Interviewer: A tyrosine sits on a helix of the target, a bacterial polymerase beta nucleotidyltransferase domain-containing protein, with hydrophobic residues and a run of aspartates nearby. A 64-residue minibinder faces it.

The target sequence is MRRFGLEENDIQAICSVFARHPQVDQAILYGSRAKGDYKNGSDIDLTLLGSEDLTLKALYRIMDDIDDLLLPYTFDLSIFQHISDPDVIDHIRRVGVVFYEKGEVVPEPA

The starting binder is DFEEREREIEEYFERRYERRKEKLKRLYGPDSEEYREDLKEFRPYIKRRMRRWLRRVERERERQ

Predicted structure:
Amino acid sequence: MRRFGLEENDIQAICSVFARHPQVDQAILYGSRAKGDYKNGSDIDLTLLGSEDLTLKALYRIMDDIDDLLLPYTFDLSIFQHISDPDVIDHIRRVGVVFYEKGEVVPEPA
Amino acid sequence: DFEEREREIEEYFERRYERRKEKLKRLYGPDSEEYREDLKEFRPYIKRRMRRWLRRVERERERQ
């Protein structure tokens, strides 16, 4: 079963990466994948909410760990609290879907 | 053939770099400190990703 154009095992693998980074409280999916109008090759747009320890260095360590999964998707990560464009913020509030939330059981990959 | 694969990889990562720049301009504004700081962290990350792929292709070529 696919969610957002992603295989369930891939979603679980991505969430396991976030779980290894305790500064991440939530990851919100937005953009075309959240709206359901994505095209083949569309980016996976994720914005993260978290503690003060969620820095740019931490963000790029997380991106590196996701890239190491070798999934056939392109990810675009950001820190929600750093976003200043009101149109982007409004879009995220309107169409954003919680992709990951800290404290959930993170299943083992199959 | 391996030379063409290397060129394709380099082009792919150049496109990722340009797309990230455009995304960051939309998130933060093009003349913001946030844009400049994010791109400064993105550069070594994307370079490391490209180097890993190119090294993998070189290893495949050496096995032939």

How should we read the results?

Designer: All structures and binding effects here come from computation, not measurement. Substituted residues belong to the binder, and the partners they touch belong to the target.

Interviewer: Asp38, on the binder's second helix, touches target Leu56 and hydrogen-bonds to that tyrosine, Tyr60. Does Asp38Phe weaken binding?

Designer: Yes, predicted binding is far weaker. No reliable binding arrangement emerges, perhaps because the ring is bulky and cannot make that hydrogen bond.

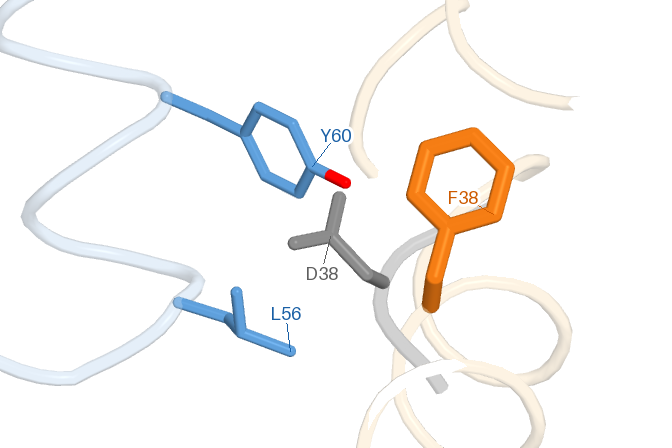
Asp38Phe beside Leu56 and Tyr60, with the old side chain gray, the new one orange and target residues blue. Throughout, dashed lines are the polar contacts of just the one model drawn; some don't hold up in repeat predictions, and the text doesn't count them.

Interviewer: Glu41 pairs with Lys57, Tyr45 lies against Tyr60, Met63 and Asp64, and Arg52 pairs with Asp64 and Asp68. Does Glu41Tyr + Tyr45Glu + Arg52Ala improve recognition?

Designer: No, predicted recognition worsens greatly. Tyr41 packs without a salt bridge, Glu45 keeps only Tyr60, and Ala52 loses contact. Lost charge pairing may contribute.

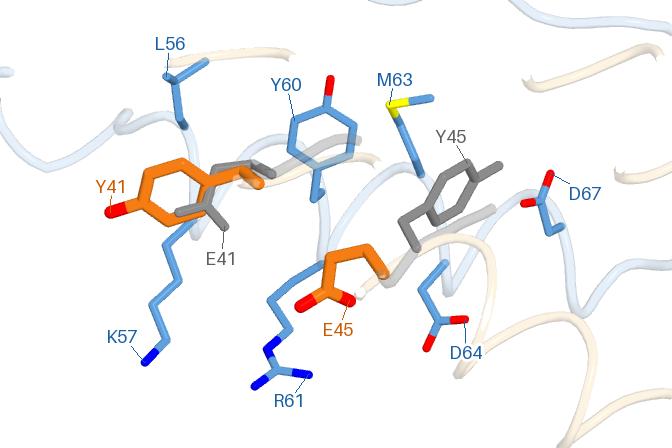
Glu41Tyr and Tyr45Glu near target Lys57, Tyr60, Met63 and Asp64.

Interviewer: Tyr28, on the first helix, touches His82 and Ile83, while Arg49 bridges Asp64, Asp67 and Asp68. Would binding suffer with Tyr28Trp + Arg49Lys?

Designer: Yes, severely, in the prediction. Trp28 loses Ile83, and Lys49 reaches only Asp67. Arginine's broad charged tip probably spans the aspartates better, though either substitution could be responsible.

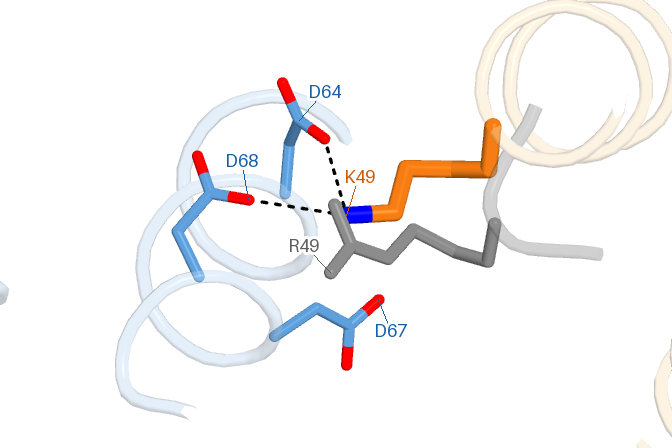
Arg49Lys with target Asp64, Asp67 and Asp68.

Interviewer: At that same Tyr28 and the aspartate-binding Arg52, does Tyr28Arg + Arg52Pro improve on the working design?

Designer: No, predicted binding is on a par. Arg28 hydrogen-bonds to the His82 backbone and Pro52 loses its partners. New packing on Val88 may compensate.

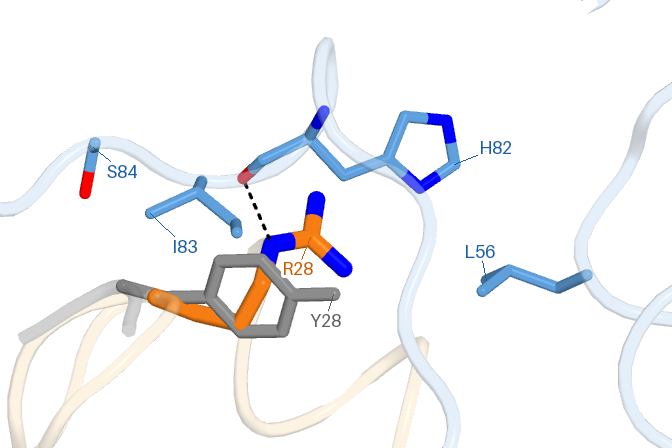
Tyr28Arg near target His82, Ile83 and Ser84.

Interviewer: Arg20, on the first helix, pairs with Asp76 and hydrogen-bonds to Tyr60 and the Leu77 backbone. Asp38 and Phe42 both touch Tyr60. Which way does Arg20Thr + Asp38Glu + Phe42His shift affinity?

Designer: Downward; expected affinity drops sharply. Glu38 and His42 both hydrogen-bond to Tyr60, but Thr20 holds nothing steadily, making it a suspect.

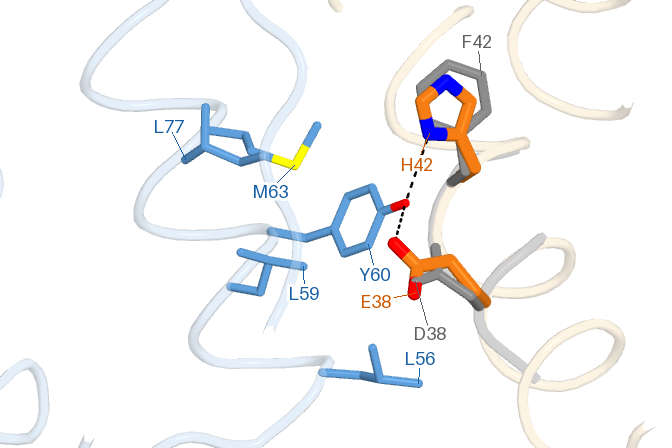
Asp38Glu and Phe42His near target Leu56, Tyr60 and Met63.

Interviewer: Tyr45 also hydrogen-bonds to Asp67, near Arg52's salt bridges. Is Tyr45Phe + Arg52Lys a weaker binder?

Designer: It is predicted to be stronger, in fact, and becomes the working design. Phe45 keeps the ring's packing without that bond, and Lys52 retains Asp68. The hydroxyl seems dispensable, but the contacts don't explain the gain.

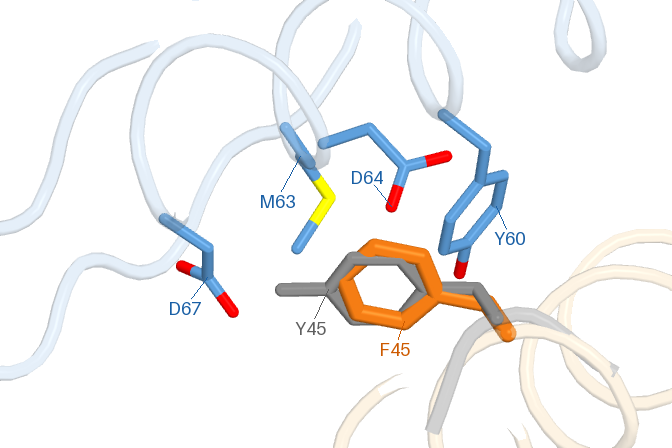
Tyr45Phe with target Tyr60, Met63, Asp64 and Asp67.

Interviewer: Glu37 only grazes Leu56. Does Glu37Val improve recognition?

Designer: No, predicted recognition is essentially unaffected. Valine stays just as peripheral.

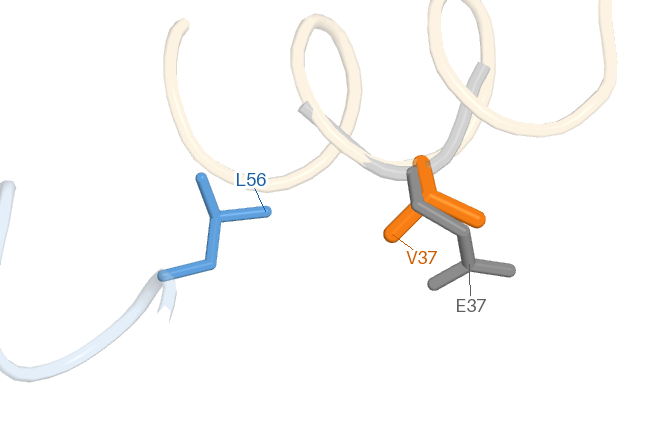
Glu37Val near target Leu56.

Interviewer: Arg16 pairs with Asp67 and touches Thr74, while Glu41 pairs with Lys57. Would binding suffer with Arg16Lys + Glu41Arg?

Designer: No, it is expected to hold steady. Lys16 finds Asp43 and hydrogen-bonds to Thr74, and Arg41 lies along Leu56, Lys57 and Tyr60. These contacts may offset the lost salt bridges.

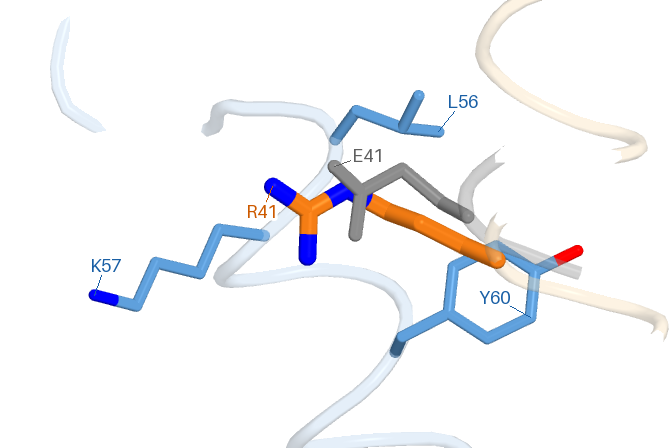
Glu41Arg with target Leu56, Lys57 and Tyr60.

Interviewer: Arg20 links Tyr60, Asp76 and Leu77. Does Arg20Thr alone improve on the working design?

Designer: No, predicted binding declines steeply. Threonine merely brushes Asp76. It apparently lacks the reach and charge to tie the target's helix and strand together.

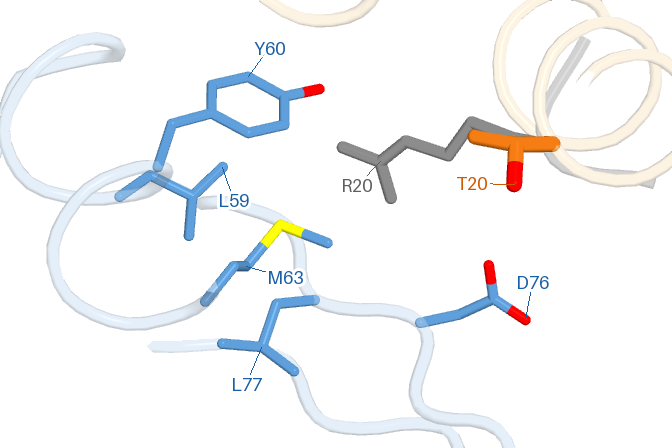
Arg20Thr with target Tyr60, Asp76 and Leu77.

Interviewer: Glu37 skims Leu56, Asp38 bonds to Tyr60, and binder Arg56 skims Leu70. Where does Glu37Phe + Asp38Ala + Arg56Lys take affinity?

Designer: Far down, by prediction, with no dependable docking arrangement. That echoes Asp38Phe, which also removed the hydrogen-bonding group, although the other substitutions may contribute.

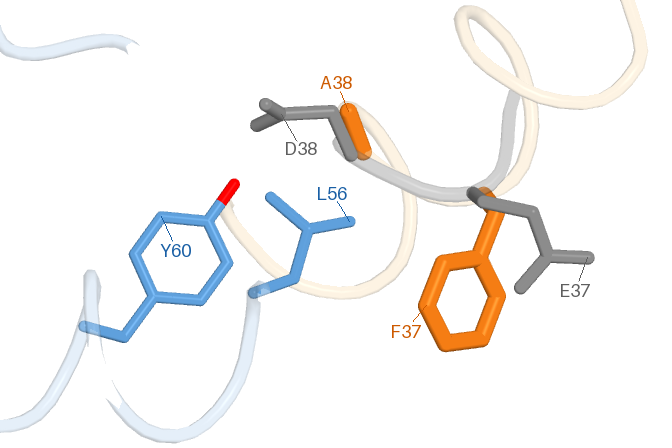
Asp38Ala and Glu37Phe near target Leu56 and Tyr60.

Interviewer: Tyr12 hydrogen-bonds to Thr74, Phe45 covers Tyr60, Met63 and Asp64, and Arg48 pairs with Asp64. Does Tyr12Arg + Phe45Leu + Arg48Asn weaken binding?

Designer: Yes, computed binding is much weaker. Arg12 and Asn48 lose contact, and Leu45 keeps only Tyr60. The losses probably add up.

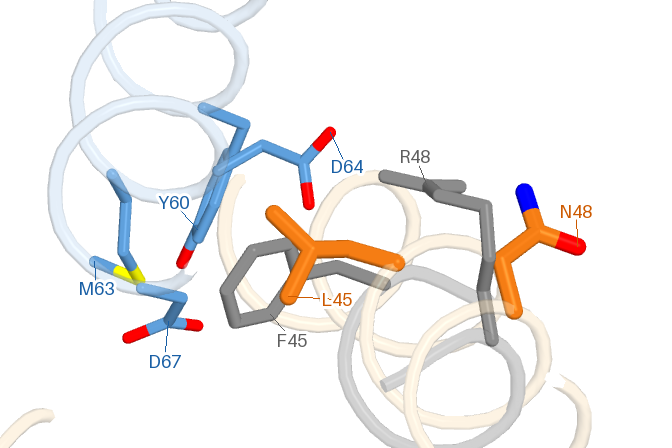
Phe45Leu and Arg48Asn near target Tyr60, Met63 and Asp64.

Interviewer: Phe42 and Phe45 both rest on Tyr60. Does Phe42Tyr + Phe45Glu improve recognition?

Designer: No, modelled recognition stays about level. Both still touch Tyr60. Glu45 gives up Met63 and Asp64, while Arg20 trades its Asp76 salt bridge for packing on Tyr60 and Met63. So a ring at 45 seems replaceable in some settings.

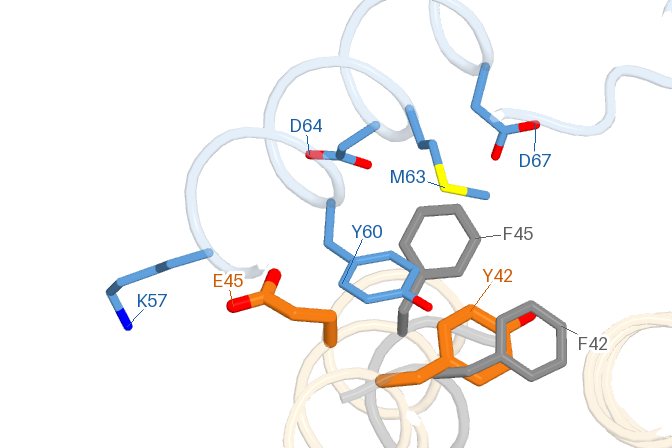
Phe45Glu and Phe42Tyr near target Tyr60, Met63 and Asp64.

Interviewer: Arg20 and Asp38 each hydrogen-bond to Tyr60. Would binding suffer with Arg20Trp + Asp38Asn?

Designer: Yes, heavily, according to the prediction. Both keep that bond, but Trp20 only packs against Asp76 and Leu77, and Asn38 stops packing on Tyr60. Bonding to the tyrosine seems insufficient, and the charges may matter.

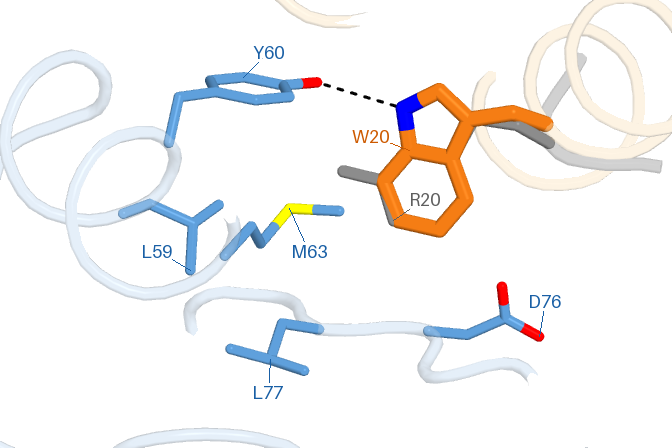
Arg20Trp with target Tyr60, Asp76 and Leu77.

Interviewer: Arg16 meets Asp67 and Thr74, Lys23 pairs with target Asp45 and touches Asp76, and Phe42 rests on Tyr60. Does Arg16Tyr + Lys23Ser + Phe42Ser improve on the working design?

Designer: Yes, predicted binding improves, and this variant is carried forward. Tyr16 packs on Thr74, Ser23 hydrogen-bonds to Asp76, and Ser42 still touches Tyr60. Binder Trp53 now engages Asp67, possibly filling in for Arg16.

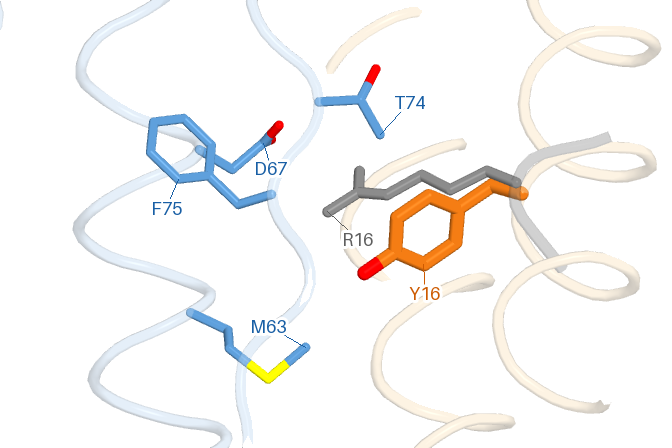
Arg16Tyr near target Asp67, Thr74 and Phe75.

Interviewer: Glu41 touches Leu56 and Tyr60 and pairs with Lys57. Which way does Glu41Leu move affinity?

Designer: Predicted affinity falls a long way. Leucine packs on the same residues without the salt bridge, and binder Arg49 loses Asp64 and Asp68. Since arginine was tolerated here in a combined variant, a long charged side chain may matter more than that particular pairing.

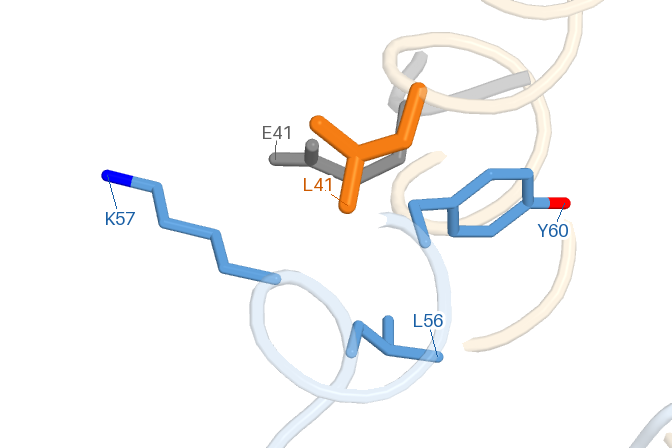
Glu41Leu with target Leu56, Lys57 and Tyr60.

Interviewer: Ser42 touches Tyr60. Does reverting with Ser42Phe make a weaker binder?

Designer: Not weaker, just about equivalent in the model. Phenylalanine also touches Tyr60, so serine alone probably didn't drive the earlier gain. Ser42 stays.

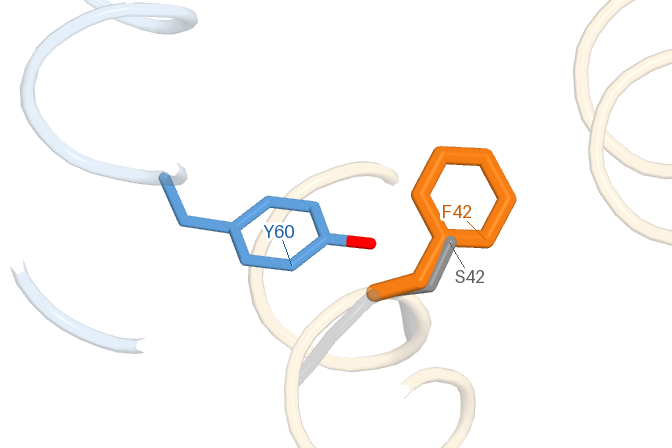
Ser42Phe beside target Tyr60.

Interviewer: Glu37 still sits at the fringe of Leu56. Does Glu37Ile improve recognition?

Designer: No, predicted recognition is much worse. Isoleucine hardly reaches Leu56, while elsewhere binder Phe45 loses Met63 and Trp53 stops packing on Asp67. Valine was harmless in an earlier working design, and the local contacts don't explain the difference.

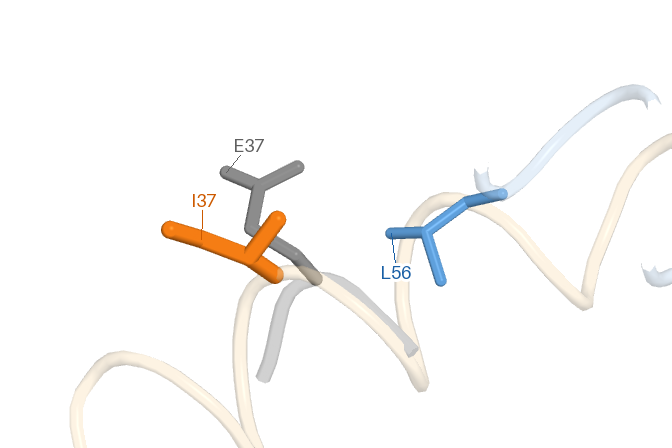
Glu37Ile near target Leu56.

Interviewer: Ser23 bonds to Asp76, Leu27 packs on Ile83, and Arg49 spans the helix's aspartates. Would binding suffer with Ser23Thr + Leu27Lys + Arg49Lys?

Designer: Yes, it is expected to suffer. Lys27 gains Tyr30 and Asp76, but Thr23 loses its hydrogen bond and Lys49 again holds only Asp67. Those losses may outweigh the additions.

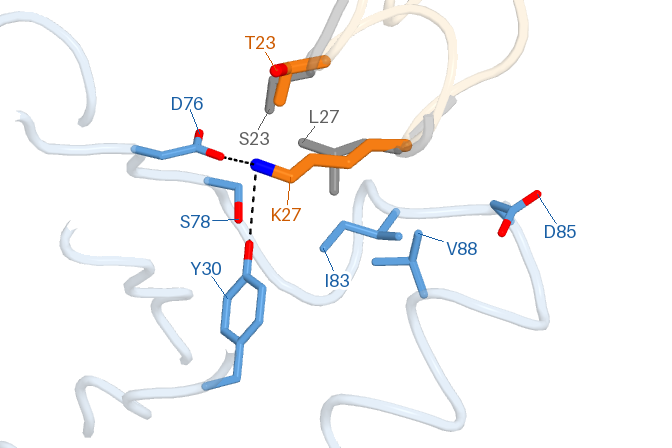
Leu27Lys and Ser23Thr near target Tyr30, Asp76 and Ile83.

Interviewer: Pro44, within the second helix, has no lasting target contact. Does Pro44Ala improve on the working design?

Designer: Yes, predicted binding improves, and the substitution is kept. Alanine makes no steady contact either, though binder Glu41 now packs on Lys57. Removing proline plausibly steadies the helix facing Tyr60.

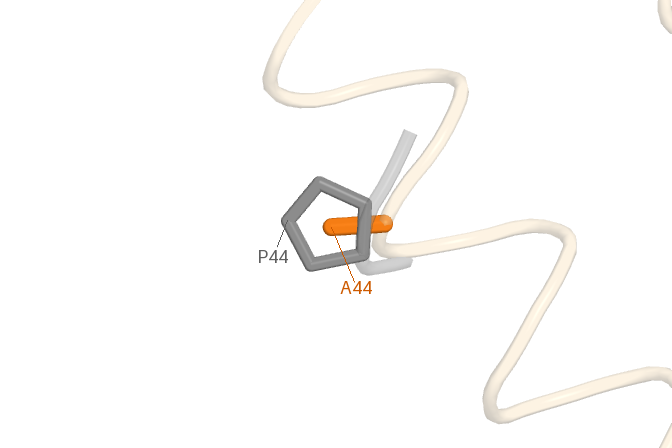
Pro44Ala, with no target residue close enough to be drawn.

Interviewer: Which design comes out best overall?

Designer: The one carrying Arg16Tyr + Lys23Ser + Phe42Ser + Pro44Ala + Tyr45Phe + Arg52Lys. It is predicted to bind far better than the start, with a confidently modelled interface.

Its sequence is DFEEREREIEEYFERYYERRKESLKRLYGPDSEEYREDLKESRAFIKRRMRKWLRRVERERERQ

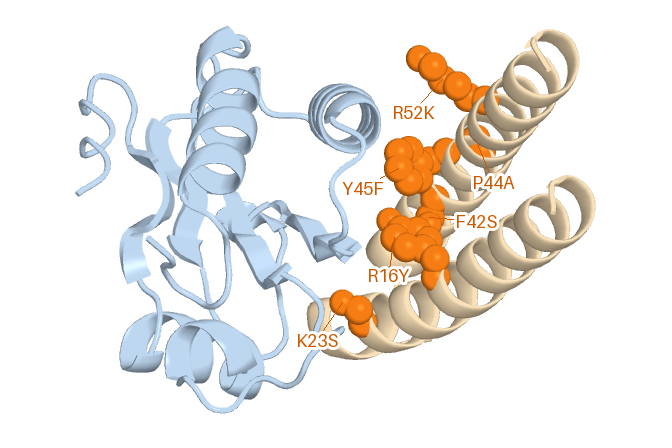
The final complex, with the target pale blue, the binder pale orange and side chains that differ from the start as orange spheres.

Interviewer: What does this target want from a binder?

Designer: The predictions favor surrounding target Tyr60 with binder Arg20, which also reaches Asp76 and Leu77, the small hydrogen-bonding Asp38, and a long charged residue at 41, preferably the Lys57-pairing glutamate. Phenylalanine suits 45, while 42 accepts small or aromatic side chains.

They also favor positive binder residues at 48, 49 and 52 facing target Asp64, Asp67 and Asp68, with arginine apparently best at 49. Binder Tyr12 and Tyr16 meet Thr74, Ser23 bonds to Asp76, and Leu27 and Tyr28 hold the region around Ile83.

They disfavor shortening Arg20, replacing Asp38, putting leucine at 41 or isoleucine at 37, and leaving proline at 44 in the helix that carries so much of the interface.